The target was an arylsulfatase from Fontibacillus panacisegetis, possibly a single domain of it.

Target sequence: MKYYPGPEGFHHYVTFNAKLSHRIEADFYRNSIDQEGTIVAHGGKFGGWALYVQNNRLVYHSNNIGEQHYLVVSSEELPVGPVIVRFDYDAKEQTGKLLINNRHVGTGAILKAAAIVEPGVFSIGKSAHTAVSDQYDTPFAFSGVLKEVRLTIPEFVRDLAAEAAIELAAD

Starting nanobody, numbered sequentially along the chain: QVQLQESGGGLVQPGGSLRLSCAASGDIVSKYNMGWYRQSPGKQRELVATINKRGNPAHVYSVKGRFTISRENAKNAWYLQMNSLKPEDTGVYYCHAYLQGRSRSWGQGTQVTVSS

All structures and effects on binding were computed rather than measured.

## Round 1: R54W+G101R

The binder's Arg54, in CDR2, formed a salt bridge with target Asp137, while Gly101 in CDR3 only grazed target Glu36. The pair came out behind the starting design in the prediction. No reliable pose emerged. Losing the charge pair or crowding the glycine site could each have been responsible.

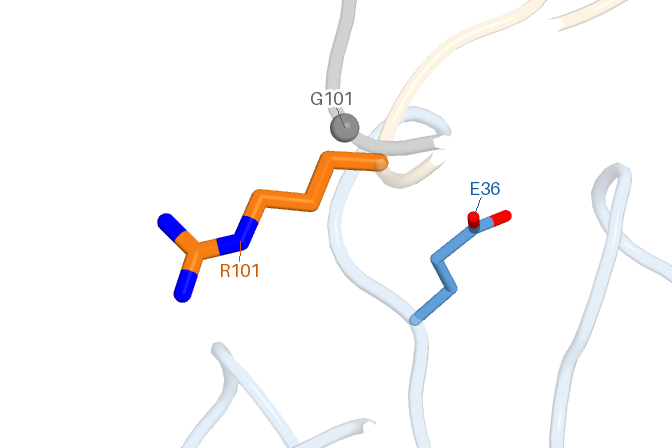
G101R near target Glu36, overlaid on the earlier pose, with the old side chain gray, the new one orange and target residues blue. Dashes in these pictures mark polar contacts in a single prediction; some don't hold up in repeat predictions, and the text doesn't count them.

## Round 2: Y98L

In CDR3, the binder's Tyr98 hydrogen-bonded to target Gln54 and packed against Gln54 and Asn55. Leucine was expected to reduce affinity. The variant could not be placed with confidence, perhaps because leucine offers these polar residues neither a flat ring nor a hydroxyl.

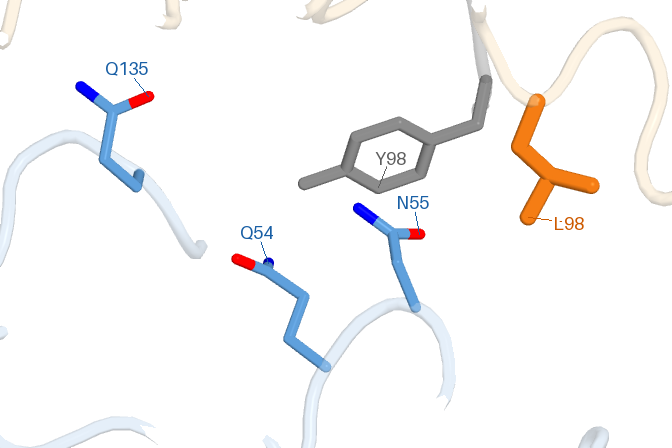
Y98L overlaid on the earlier pose, with target Gln54, Asn55 and Gln135.

## Round 3: A58L

The binder's Ala58, in CDR2, scarcely reached target Leu71 and Gln135. With leucine there, the design came out ahead in the prediction and became the current lead. Leu58 packed against Gln135, probably filling space that alanine left empty. Elsewhere, binder Arg104 gained a hydrogen bond to target Asn55, and binder Asn56 stopped packing on Asp134.

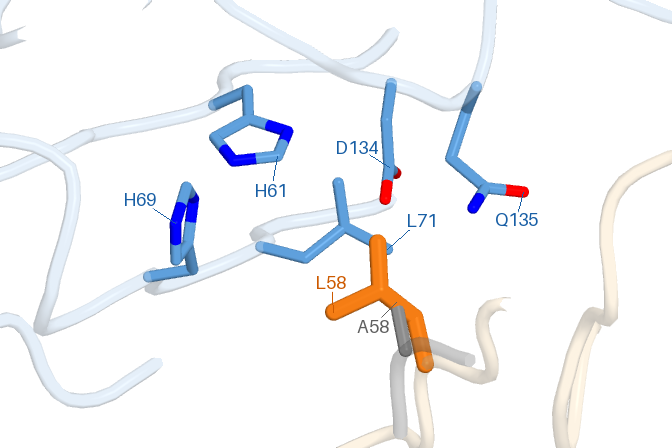
A58L among target His61, His69, Leu71, Asp134 and Gln135.

## Round 4: N56S+L58V

Both edits fell in CDR2, where Asn56 hydrogen-bonded to target Asp134 and Leu58 rested on Gln135. Together they were expected to reduce affinity, so the current lead stayed. Ser56 kept the Asp134 bond and added one from its backbone to Gln135, while Val58 packed on Leu71 and Gln135. These contacts did not explain the decline.

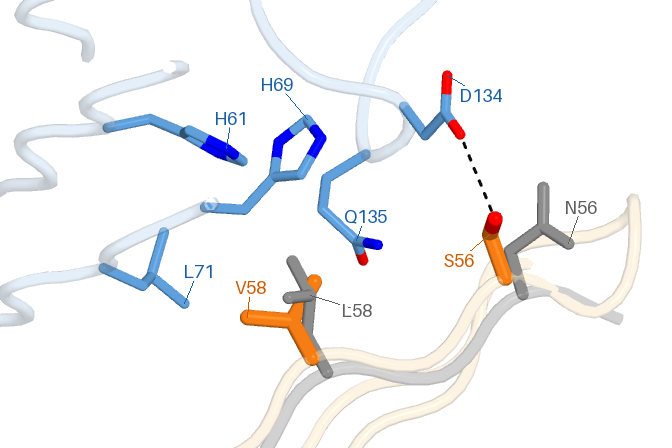
N56S+L58V with target His61, His69, Leu71, Asp134 and Gln135.

## Round 5: Y98Q

Glutamine replaced the binder's Tyr98, which lay against target Gln54 and Asn55 in the current lead. The prediction put this variant far behind. Its pose was uncertain. Since neither leucine nor glutamine had substituted well, the site seemed to need more than hydrophobicity or hydrogen bonding alone, possibly the ring's shape.

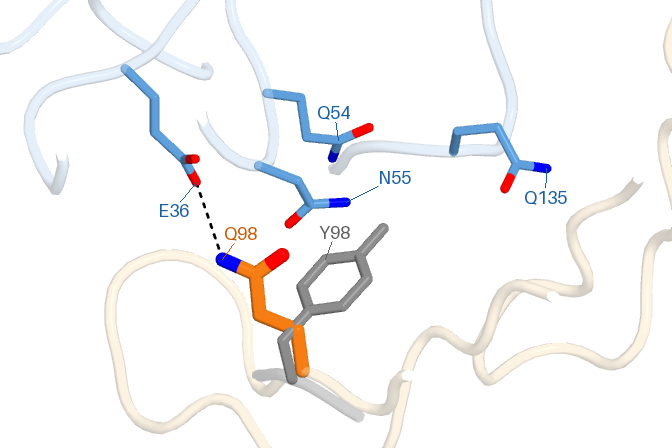
Y98Q with target Glu36, Gln54, Asn55 and Gln135.

## Round 6: Q100D

The binder's Gln100, in CDR3, packed against target Tyr136, Asp137 and Phe140 and hydrogen-bonded to the Asp137 backbone. Aspartate came out behind in the prediction. It made no lasting contact, and the pose shifted: framework Gln44 left target Glu76 and Glu77 for Ser75, and framework Arg45 lost its backbone bond to Arg57. A shorter, negative side chain probably suited this acidic surface poorly.

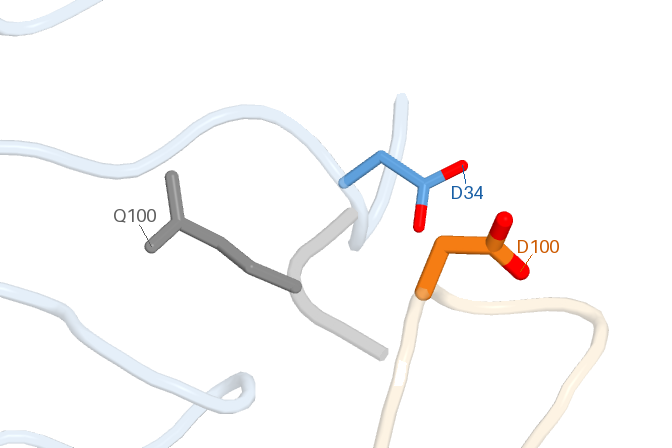
Q100D near target Asp34, with the old binder overlaid on the new pose.

## Round 7: T50H+N52G

In CDR2, Thr50 hydrogen-bonded to target Gln135, and Asn52 to the backbone of target Asp134. The combination was expected to enhance affinity, and both edits joined A58L in the current lead.

His50 bonded to and packed on Gln135, while Gly52 hardly met Asp134. Binder Arg54 traded a bond to the Asp134 backbone for packing and a salt bridge with that residue, and Asn56 packed on it again, although Tyr98 and Arg104 lost contact with target Asn55 and Asp34, respectively. Removing the asparagine may have let the loop settle around Asp134, but this round could not separate the edits.

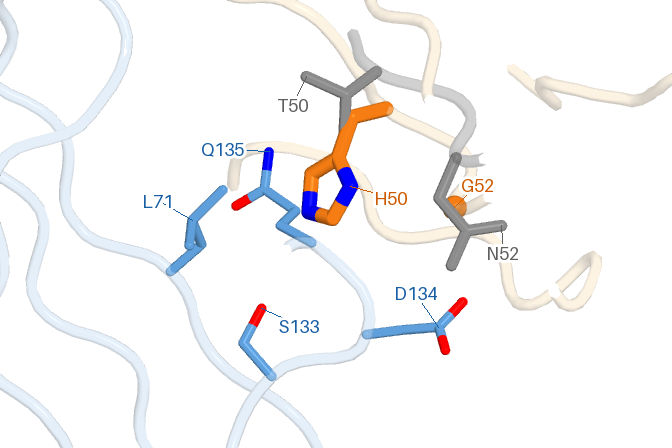
T50H+N52G with target Leu71, Ser133, Asp134 and Gln135.

## Round 8: H96I+R104K

Within CDR3, His96 packed on target Asn55, and Arg104 hydrogen-bonded to Asn55 while forming a salt bridge with Glu36. A large reduction in affinity was expected from the two edits. Ile96 only brushed Asn55, and Lys104 kept the salt bridge but merely packed on Asn55. Weaker engagement of that asparagine was a plausible cause, with neither edit singled out.

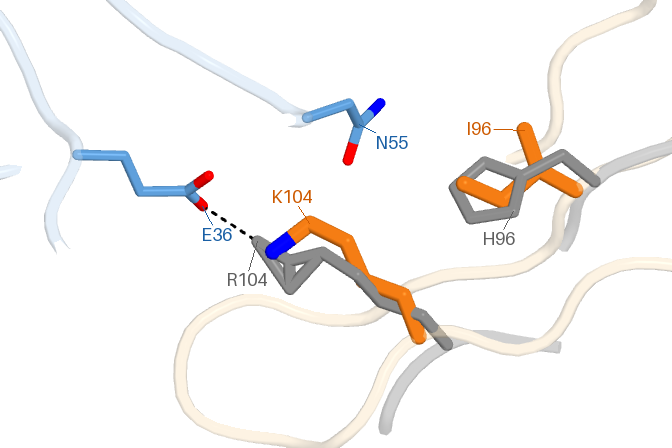
H96I+R104K beside target Glu36 and Asn55.

## Round 9: Y98L

Leucine was tried in the updated lead, whose Tyr98 packed on target Gln54 and hydrogen-bonded to the Gln135 backbone. It came out far behind in the prediction. Again no dependable pose was found, suggesting that the CDR2 changes had not relieved the need for tyrosine's ring or hydroxyl.

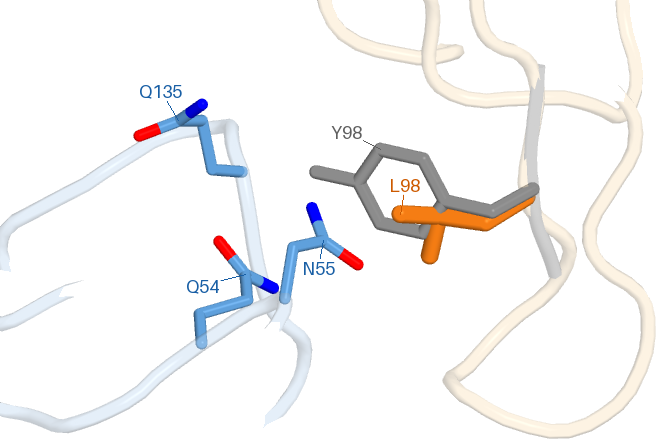
Y98L overlaid on the earlier pose, beside target Gln54, Asn55 and Gln135.

## Round 10: H50T

This edit restored threonine at binder position 50, where histidine both packed on and hydrogen-bonded to target Gln135. It was expected to enhance affinity greatly, and the current lead now carried only N52G+A58L.

Thr50 made the same two kinds of contact. Binder Leu58 gained packing on target His61 and Gln135, and Tyr98 on Glu36, so the smaller residue may have allowed a closer fit. The lead now differed from that of round 3 only by N52G, which identified glycine as the helpful edit in round 7.

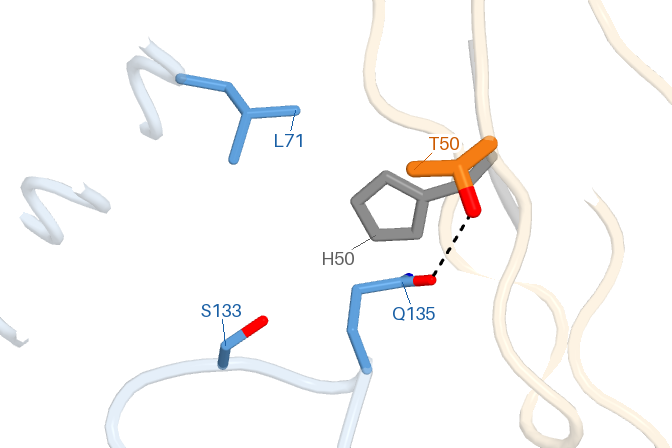
H50T with target Leu71, Ser133 and Gln135.

## Round 11: T50V

Valine matched the shape of the binder's Thr50, which packed on and hydrogen-bonded to target Gln135, but had a methyl in place of its hydroxyl. In the prediction, it fell far behind the current lead. Val50 still packed on Gln135 without the bond, while binder Leu58 lost Gln135 and framework Glu46 lost target Ser75. The hydroxyl therefore appeared to help seat the binder.

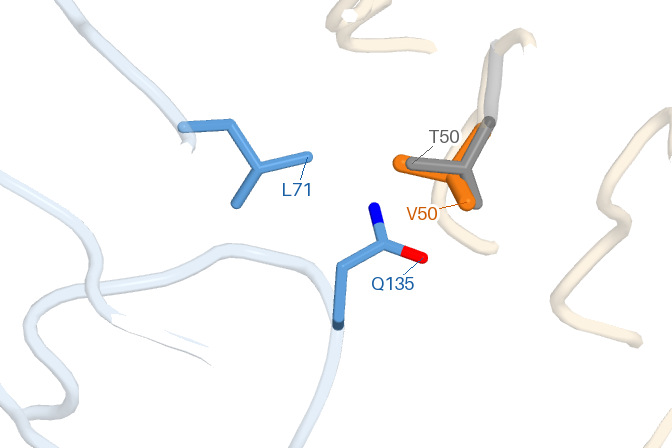
T50V beside target Leu71 and Gln135.

## Round 12: R54Q+Y98F

The binder's Arg54 packed on target Asp134 and formed salt bridges with Asp134 and Asp137. Its Tyr98 hydrogen-bonded to Glu36 and packed on Glu36, Gln54 and Asn55. This pair was expected to reduce affinity sharply. Binder Gln54 only skimmed Asp134, and Phe98 retained target Gln54 and Asn55 but lost Glu36. Both edits removed polar contacts with acidic residues, so either could have driven the drop.

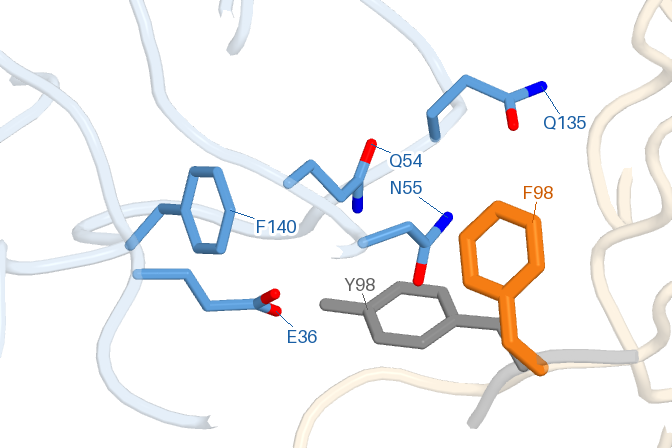
Y98F with target Glu36, Gln54, Asn55, Gln135 and Phe140.

## Round 13: Q100Y

Tyrosine took the place of the binder's Gln100, which still lay against target Tyr136, Asp137 and Phe140 and bonded to the Asp137 backbone. The design came out far behind in the prediction. Its placement was unreliable. Despite the aromatic neighbors, a bulky ring probably could not reproduce the fit of glutamine's flexible chain and amide.

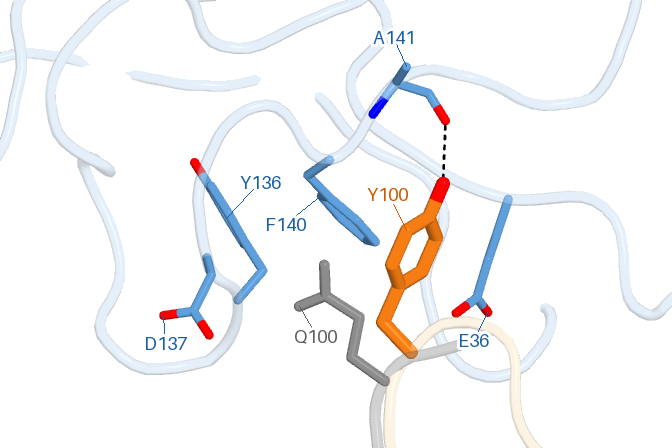
Q100Y with target Glu36, Tyr136, Asp137, Phe140 and Ala141.

## Round 14: G52Y+Q100Y

Tyrosines replaced the binder's Gly52, in marginal contact with target Asp134 and Gln135, and its Gln100, nestled against Tyr136, Asp137 and Phe140. Affinity was expected to be much reduced. No convincing pose resulted. Because Q100Y had done similarly alone, this said little about G52Y.

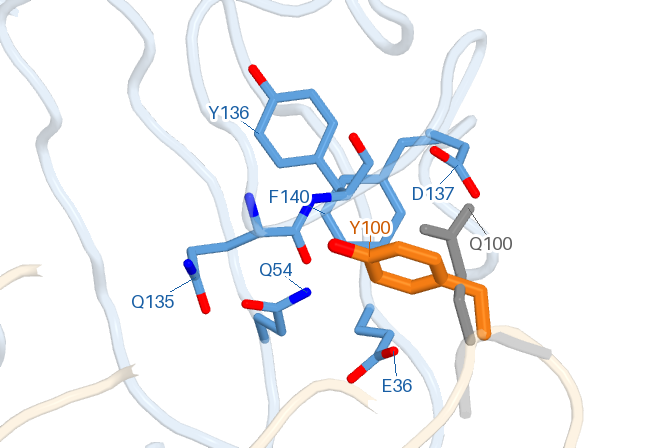
Q100Y overlaid on the earlier pose, with target Glu36, Tyr136, Asp137 and Phe140.

## Round 15: L58Q+R104K

The binder's Leu58 now packed on target His61, His69, Leu71 and Gln135, while Arg104 formed salt bridges with Asp34 and Glu36 and hydrogen-bonded to Asn55. The prediction left the double edit well behind the current lead. Gln58 retained only His69 and Leu71, and Lys104 held no stable contact. Glutamine may have suited the partly hydrophobic patch less well, and lysine lacks arginine's broad bonding group, but their effects were not separated.

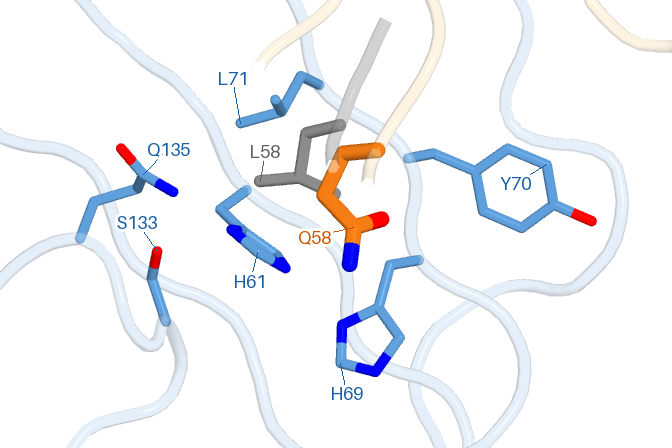
L58Q with target His61, His69, Tyr70, Leu71, Ser133 and Gln135.

## Round 16: G52D

Aspartate was introduced at the binder's Gly52, which lay just within reach of target Asp134 and Gln135. It was expected to reduce affinity substantially. The variant had no trustworthy pose. A side chain here may have crowded the loop, with repulsion from Asp134 adding to the cost.

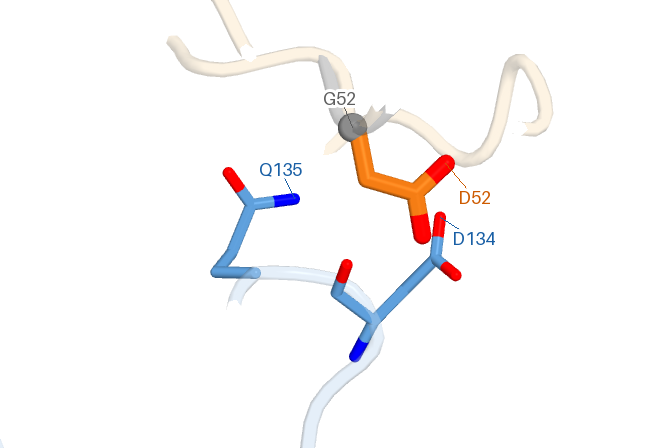
G52D overlaid on the earlier pose, beside target Asp134 and Gln135.

## What this target wants from a binder

The best design was the round 10 lead, N52G+A58L, which had a confidently modelled interface and came out far ahead of the start in the prediction.

Final sequence: QVQLQESGGGLVQPGGSLRLSCAASGDIVSKYNMGWYRQSPGKQRELVATIGKRGNPLHVYSVKGRFTISRENAKNAWYLQMNSLKPEDTGVYYCHAYLQGRSRSWGQGTQVTVSS

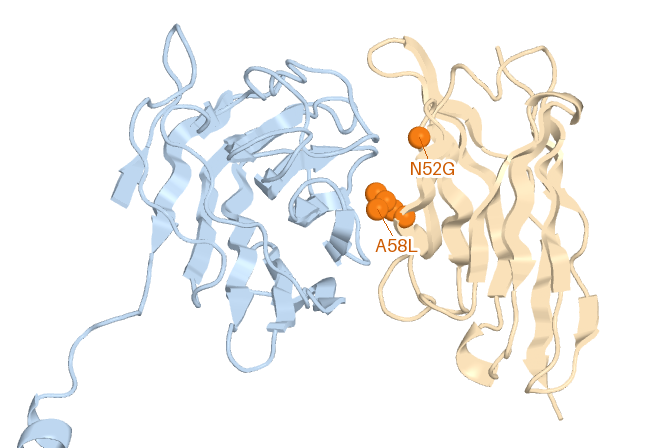
The whole final complex, with the target pale blue, the binder pale orange and the side chains changed from the start as orange spheres.

The predictions favored a CDR2 fitted closely around target Asp134 and Gln135: a small hydrogen-bonding threonine at binder position 50, glycine at 52, and a hydrophobic leucine at 58 reaching target His61, His69 and Leu71. In CDR3, they favored tyrosine at 98 against target Glu36, Gln54 and Asn55, and glutamine at 100 against Tyr136, Asp137 and Phe140.

Positive side chains met the target's acidic loops, with binder Lys53 and Arg54 at Asp137, Arg54 also at Asp134, and Arg104 at Asp34 and Glu36. The arginines, like Asn56 and His96, were changed only in pairs of edits, so the case for keeping each was less direct. Binder Asn33 and framework residues 44 to 47 and 61 also made contacts but went untested.

The predictions disfavored aspartate at binder positions 52 and 100, tyrosine at 100, leucine or glutamine at 98, and either a bulkier histidine or a nonpolar valine at 50.